# A minibinder for PPOP_2477, substitution by substitution

The target is PPOP_2477 from Paenibacillus, a member of the uncharacterized protein family UPF0102. Every structure and every binding effect described here is computed, not measured.

Target sequence: MNESRRGADKRTVNNRSGGLNRKEKGAAAERMAAERLQALGYRIIHKNWRCRSGEIDIIARDGNCWVFIEVRSRYGAAGAVEAAEAIDWRKQHKVRAVAEVYVNRYRLHEAELRFDAVAVALGADPSRPPDITVFRNAF

The site centers on a target strand, D131 to R136. Helix residues R36 and L40 lie near it, as do A80, V81, A84 and E85 from another part of the chain. Loop residues W89, R128, P129, P130, N137 and A138 complete the surface.

The binder is a 94-residue minibinder.

Starting sequence: MSRRRRMLGVIDMSGGRARVTVTLEEGPDRRIIIEASIPEAEVRRRARRLGIPPRMFLFLLEVAAADGSLDLDPESLDADPDDPDSVSIRVRRR

Predicted complex (target, then binder):
Amino acid sequence: MNESRRGADKRTVNNRSGGLNRKEKGAAAERMAAERLQALGYRIIHKNWRCRSGEIDIIARDGNCWVFIEVRSRYGAAGAVEAAEAIDWRKQHKVRAVAEVYVNRYRLHEAELRFDAVAVALGADPSRPPDITVFRNAF
Amino acid sequence: MSRRRRMLGVIDMSGGRARVTVTLEEGPDRRIIIEASIPEAEVRRRARRLGIPPRMFLFLLEVAAADGSLDLDPESLDADPDDPDSVSIRVRRR
């Protein structure tokens, strides 16, 4: 039970704490996506909604529409293209499967549904706003 | 040299047309907003020719507009009133 992952401080940042850095970076990207979506008029309902089939990063309302949203993020100069490329057709099946569980659980069978994707590109300068692209009706 | 940097892109392909909005940062105090409306059939045709998904084509169009690779003059590229399938582009500066 005494693994090096517990009690890790700044000196272990180059290994397993990179996983925590990855988790922190993912959370930051999702927060930025959510903030931008809210500025576009979305109302955030759930974040990181999970079931046995998987997870959906953001579930929101856009008017009367329930929107299931995947967020992909990349860092660096080519991050915008790489983030957009990470949104691909193969993952769409999983998102739709999880959304079906959500629809059944919350009894949304009569609701209008939409699937969006958000690409977040983060540069080296944290004082600059991220480059965000919202793909409405992505799936 | 003045640089344009992408801040926000919104891509929506529905209702027979693709709508693309890109907001660019031009210096510390200026924003450029480019709005384009492109017939969905045209987007799908061009994307098919390039072998990429239609939404990736629209995304790359926004990237090209931001970095100057796509020299579009809104007035010279305005809709052809005799062609209901024409492209529409609007540019605003703030």

Its first strand, R6 to D12, pairs with the target strand through backbone hydrogen bonds, while a helix carrying R55, M56 and F59 covers the neighboring surface. Each variant below is compared with the baseline, the best design so far, and its substitutions are kept only if predicted binding improves.

## 1. I11→Q and D12→E

Both residues sit in the binder's first strand. I11 packs on the target's T133 and F135, and its backbone pairs with V134 and R136. D12 forms a salt bridge with the target's R136 and a hydrogen bond to N137.

Predicted binding is sharply reduced, and the baseline stays as it was. The model finds no reliable placement for the variant, so there are no new contacts to read. One plausible reason is that glutamine puts a polar group where isoleucine met F135. Glutamate keeps the charge of D12 but is longer, and its share of the loss is unknown.

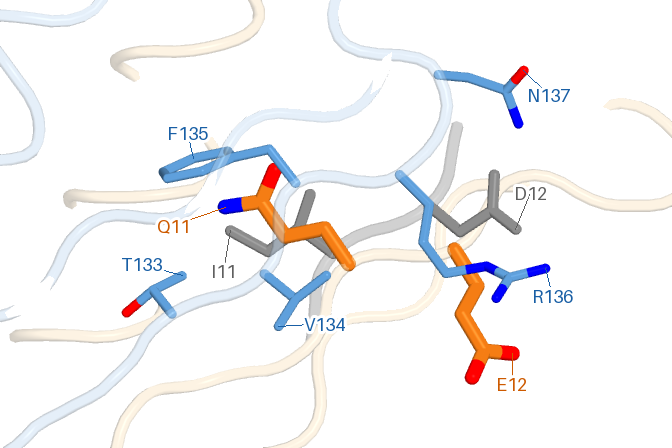
I11→Q and D12→E laid onto the earlier design's pose, with the old side chains gray, the new ones orange and the target's T133, V134, F135, R136 and N137 blue. Each close-up shows one of several predicted models, with close polar atoms joined by dashes; the discussion ignores those that don't recur across predictions.

## 2. I11→W and R55→T

I11 comes up again, this time with R55 on the binder's second helix. R55 packs on the target's F135 and A138, and its side chain hydrogen-bonds to the backbone of N137.

This variant is expected to be a much weaker binder, and neither substitution is kept. Again the docked arrangement is not predicted with confidence. Tryptophan is hydrophobic like isoleucine but far larger, so size may be the trouble at position 11. Threonine is much shorter than arginine and may not reach the same partners.

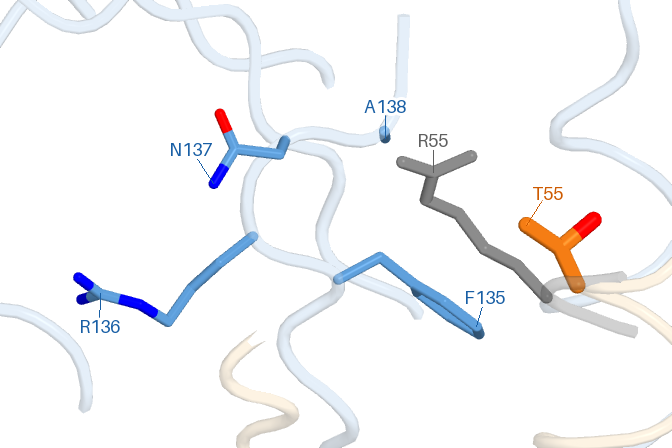
R55→T laid onto the earlier design's pose, near the target's F135, R136, N137 and A138.

## 3. S14→T and F59→M

S14, at the end of the first strand, makes only slight contact with the target's N137. F59, on the second helix, is buried against A80, V81, A84, T133 and F135.

Predicted affinity is lower, a plain loss rather than a collapse, and the baseline stands. T14 gains a hydrogen bond to N137, but D12 and R55 both lose theirs there. M59 keeps most of the contacts of F59 but not the one with A84. Losing the aromatic ring may weaken this packing, though the two substitutions are not separated.

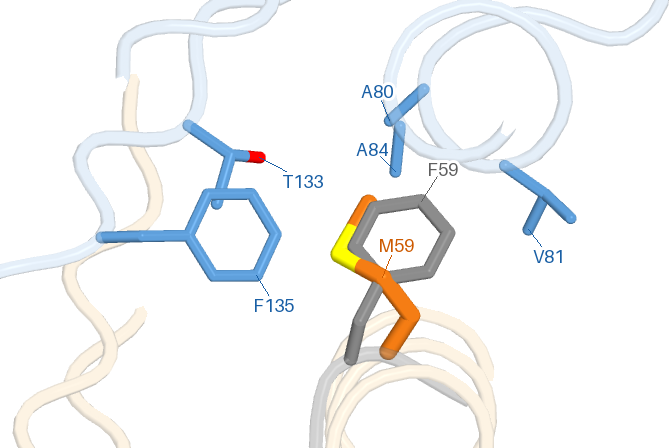
F59→M beside the target's A80, V81, A84, T133 and F135.

## 4. V10→K and R55→F

V10, in the first strand, packs on the target's L40 and R136. R55 still packs on F135 and A138 and bonds to the backbone of N137.

The pair is predicted to impair binding severely, and both changes are dropped. No dependable interface is modelled. Lysine places a positive charge where valine sat beside L40 and the like-charged R136, a likely penalty. Phenylalanine could still stack on F135 but cannot replace the side-chain hydrogen bond of R55.

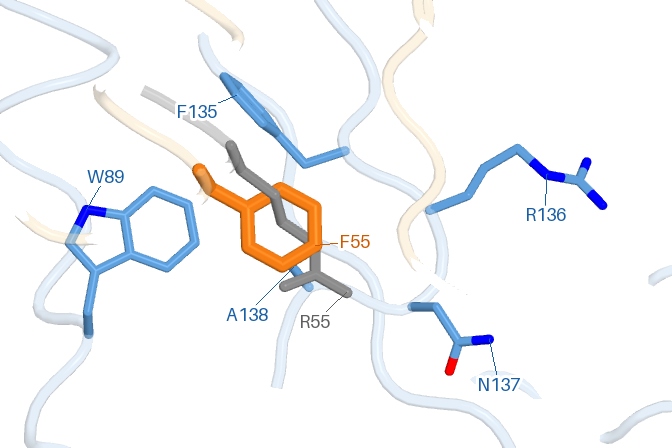
R55→F near the target's W89, F135, R136, N137 and A138.

## 5. R5→K and E62→F

R5 lies in the loop before the first strand and packs on the target's R128 despite their like charges. E62, on the second helix, only grazes T133.

This is a much poorer predicted binder, so the baseline is unchanged. The model does not settle on a pose. Lysine keeps the positive charge, and E62 had little contact to lose, so the starting contacts do not explain a drop this large.

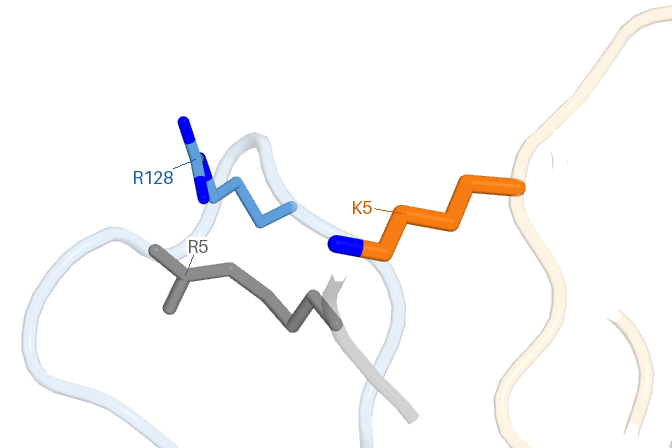
R5→K laid onto the earlier design's pose, next to the target's R128.

## 6. L8→F and V10→W

Both positions are in the first strand and both meet the target's L40. L8 also packs on I132, and V10 on R136.

Predicted affinity is far lower, and neither substitution goes forward. The variant's position on the target is left uncertain. Both new side chains are hydrophobic, so polarity is not the issue. Their added bulk is the likelier problem, but which one matters more cannot be told.

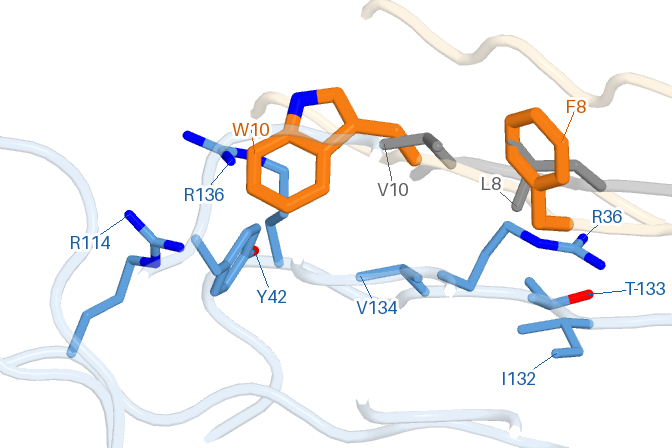
L8→F and V10→W laid onto the earlier design's pose, with the target's R36, Y42, R114, I132, T133, V134 and R136.

## 7. R6→K and I11→Q

R6, at the start of the first strand, forms a salt bridge with the target's D131 and a hydrogen bond to T133. I11 packs on T133 and F135.

Predicted binding is reduced, plainly but less than in the severe cases, and the baseline is retained. K6 reproduces the contacts of R6. Q11 keeps its backbone pairing and its packing on F135 but loses T133, and F59 no longer packs on F135. The changed contacts therefore point toward the polar glutamine, without proving that it alone is responsible.

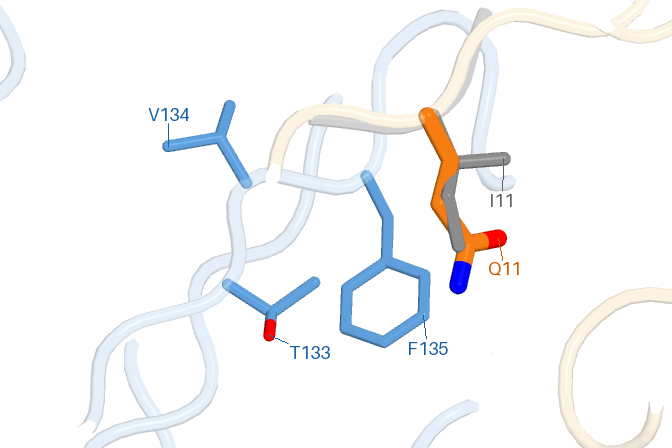
I11→Q beside the target's T133, V134 and F135.

## 8. E25→A and F59→E

E25, in the binder's second strand, makes slight contact with the target's R128. F59 fills the hydrophobic patch formed largely by A80, V81, A84 and F135.

The variant is expected to be a far weaker binder and is set aside. It yields no trustworthy pose. The likely reason is that glutamate brings a negative charge to a surface that had received an aromatic ring. The loss of E25 may contribute, but its contact was minor.

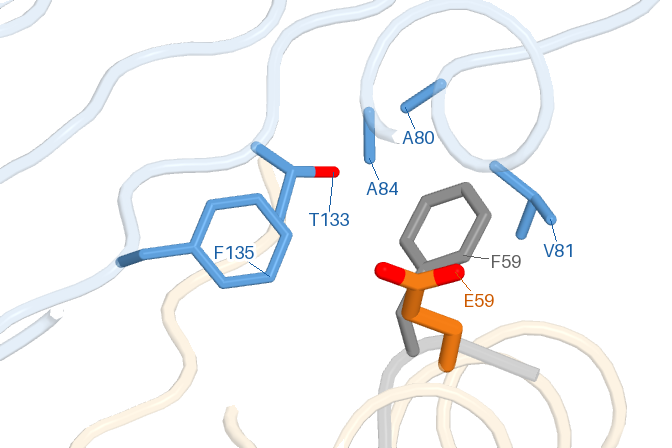
F59→E at the target's A80, V81, A84, T133 and F135.

## 9. R6→N and D12→G

These substitutions fall at opposite ends of the first strand. R6 pairs with the target's D131 and hydrogen-bonds to T133, while D12 pairs with R136 and hydrogen-bonds to N137.

Predicted binding drops steeply, so R6 and D12 remain. The complex is not modelled with confidence. Asparagine is uncharged and glycine has no side chain to offer, so both salt bridges would be given up. That may explain the loss, though the two ends are not tested apart.

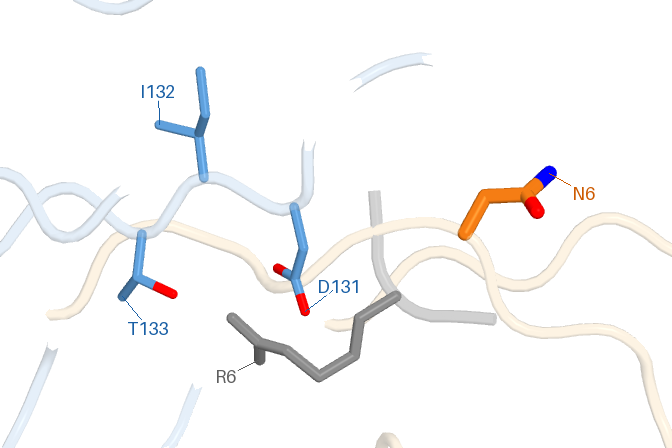
R6→N laid onto the earlier design's pose, near the target's D131, I132 and T133.

## 10. R5→E and M56→E

R5 packs on the target's R128. M56, on the second helix, packs on A84 and E85.

This pair, too, is predicted to impair binding badly, and the baseline holds. No firm placement emerges. Glutamate at position 56 would sit near the target's like-charged E85, a probable source of repulsion. At position 5 the new charge is opposite to that of R128, so simple charge pairing there does not account for the result.

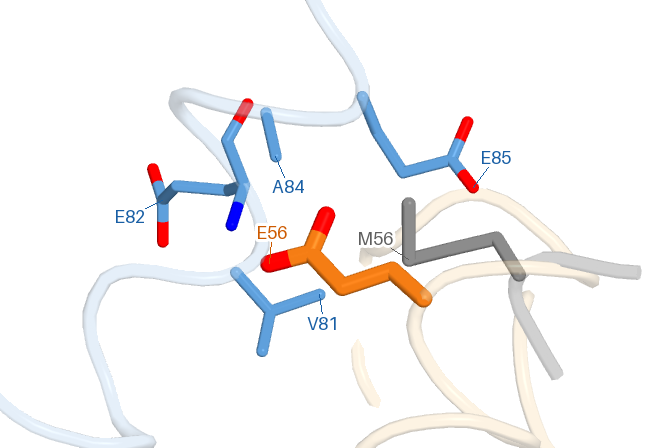
M56→E near the target's V81, E82, A84 and E85.

## 11. R4→H and R55→Q

R4, in the loop before the first strand, has no steady contact with the target. R55 packs on F135 and A138 and bonds to the backbone of N137.

Predicted binding is improved, and both substitutions join the baseline. H4 packs on and hydrogen-bonds to the target's R128. Q55 packs on W89 and F135, and its side chain bonds to the backbone of A138. P53 now packs on W89 as well. R6 gives up its salt bridge with D131 and packs on P129 instead. Uncharged, polar Q55 may suit this mixed surface, but the gain belongs to the pair.

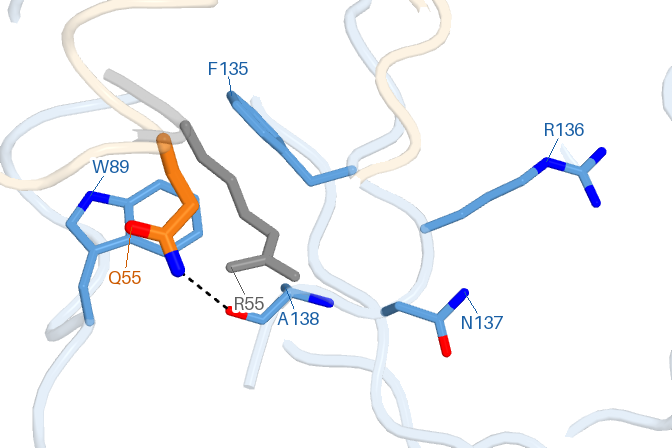
R55→Q with the target's W89, F135, R136, N137 and A138.

## 12. H4→Y and G9→H

H4 now contacts the target's R128. G9, in the middle of the first strand, pairs through its backbone with I132 and V134.

This is a much poorer predicted binder, so H4 and G9 stay. Y4 has no steady contact with the target. H9 packs on and hydrogen-bonds to T133, but position 9 loses its backbone pairing with I132, as does M7. R6 regains its salt bridge with D131, which does not rescue the variant. Adding a bulky side chain at glycine probably disturbs the strand pairing.

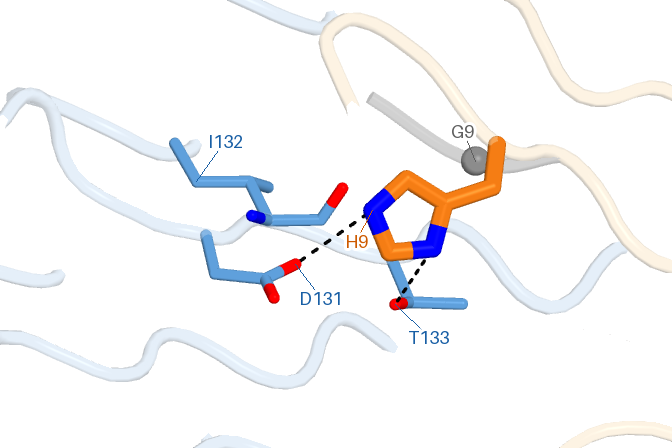
G9→H beside the target's D131, I132 and T133.

## 13. M56→L and R94→Q

M56 packs on the target's A84 and E85. R94, the binder's last residue, has no steady contact with the target.

Predicted affinity is higher, and L56 and Q94 enter the baseline. L56 packs on E85 but no longer on A84, while Q94 still does not touch the target. Elsewhere, the backbone of R5 gains a hydrogen bond to R128. Leucine keeps position 56 hydrophobic, but these contacts do not fully explain the gain or divide it between the substitutions.

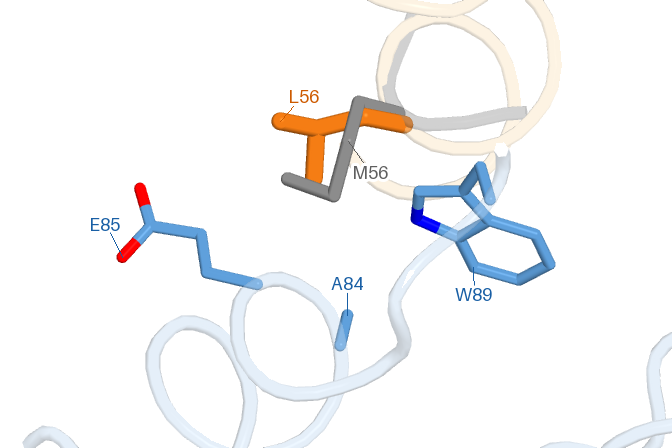
M56→L near the target's A84, E85 and W89.

## 14. A41→R and E75→L

A41, on the binder's first helix, and E75, in a loop, both lie away from the target and make no steady contact with it.

Predicted binding is nonetheless sharply reduced, and neither change is kept. The variant has no well-defined pose. The interface contacts offer no explanation. An effect on the binder's own fold is possible, but nothing here demonstrates it.

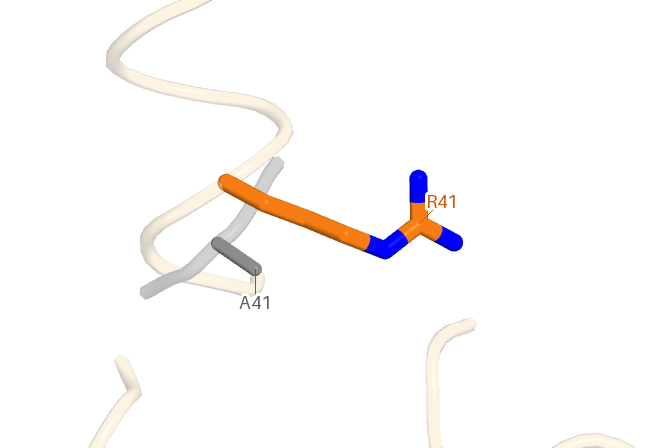
A41→R, with no target residue close enough to be drawn.

## 15. M7→L and I32→L

In the current baseline, M7 packs on the target's D131, and its backbone hydrogen-bonds to D131 and I132. I32, in the binder's third strand, does not steadily touch the target.

The variant is expected to bind far more weakly, leaving the baseline in place. Its arrangement on the target cannot be trusted. Both substitutions exchange one hydrophobic side chain for another, so neither charge nor polarity explains the loss, and the contacts do not show which change matters.

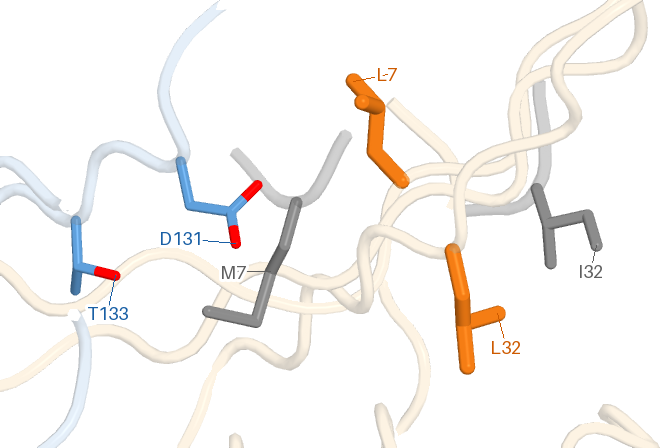
M7→L and I32→L laid onto the earlier design's pose, with the target's D131 and T133.

## 16. L56→H and F59→M

These neighbors on the second helix face the same region. L56 packs on the target's E85, and F59 packs on A80, V81, A84, T133 and F135.

Predicted affinity falls a long way, and both original residues remain. H56 packs on V81 and E85 and hydrogen-bonds to E85, but M59 loses A84. Farther off, the backbone bonds from R5 to R128 and from M7 to D131 disappear, as does the packing of P53 on W89. The local hydrogen bond evidently does not offset these losses, and swapping the aromatic F59 may again be part of the cause.

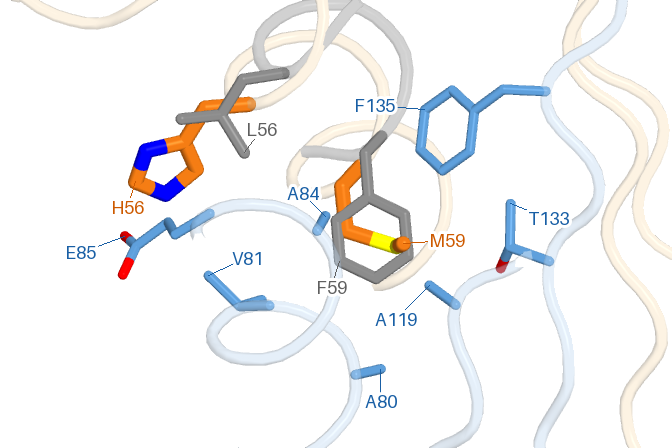
L56→H and F59→M near the target's A80, V81, A84, E85, A119, T133 and F135.

## 17. S14→A and Q55→K

S14 makes slight contact with the target's N137. Q55 packs on W89 and F135, and its side chain bonds to the backbone of A138.

The pair is predicted to impair binding severely and is not adopted. The binder shifts on the target, A14 has no steady contact, and K55 only brushes F135. Losing the interactions of Q55 is a likely contributor. Positive charge alone is a poor explanation, since arginine occupied this position in the starting design.

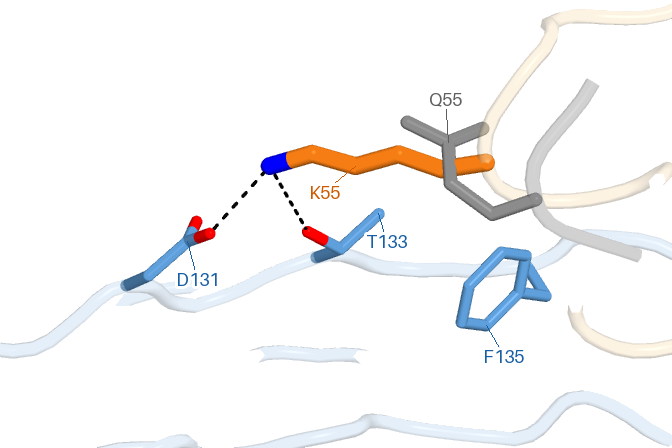
Q55→K with the old binder laid onto the new pose, near the target's D131, T133 and F135.

## The final design

The best design is the baseline from variant 13. It carries R4→H, R55→Q, M56→L and R94→Q, and is predicted to be a far stronger binder than the starting design.

Final sequence: MSRHRRMLGVIDMSGGRARVTVTLEEGPDRRIIIEASIPEAEVRRRARRLGIPPQLFLFLLEVAAADGSLDLDPESLDADPDDPDSVSIRVRRQ

Its interface is modelled with confidence. H4 is not among its steady contacts, so how that substitution helps remains uncertain.

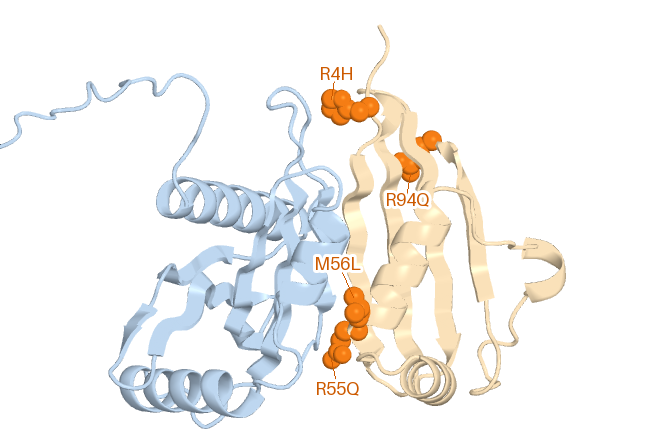
The whole final complex, with the target pale blue, the binder pale orange and the side chains that differ from the start shown as orange spheres.

## What this target wants from a binder

The predictions favor a binder strand that pairs with the target's D131 to R136. Along it, M7, L8, V10 and I11 are best left as they are: larger aromatics at 8, 10 and 11, lysine at 10 and glutamine at 11 all appear in weaker variants. G9 is best kept small. D12 suits R136, and neither glutamate nor glycine appears in a successful replacement. At position 6, arginine remains the safest choice, although its salt bridge with D131 is not essential, since the final design packs R6 on P129 and P130 instead.

On the helix, position 59 calls for a large aromatic side chain against A80, V81, A84, T133 and F135; methionine and glutamate both accompany losses. Position 56 favors a hydrophobic residue, with leucine the best seen and glutamate a poor prospect beside E85. Position 55 favors glutamine, which reaches W89, F135 and the backbone of A138. Threonine, phenylalanine and lysine there all come with large losses.

R5 is also worth keeping, though the reason is unclear. Changes away from the interface deserve caution too, as A41→R with E75→L shows. Because every variant combines two substitutions, these preferences are strongest where a position fails with different partners, as with I11→Q and F59→M, and elsewhere remain tentative.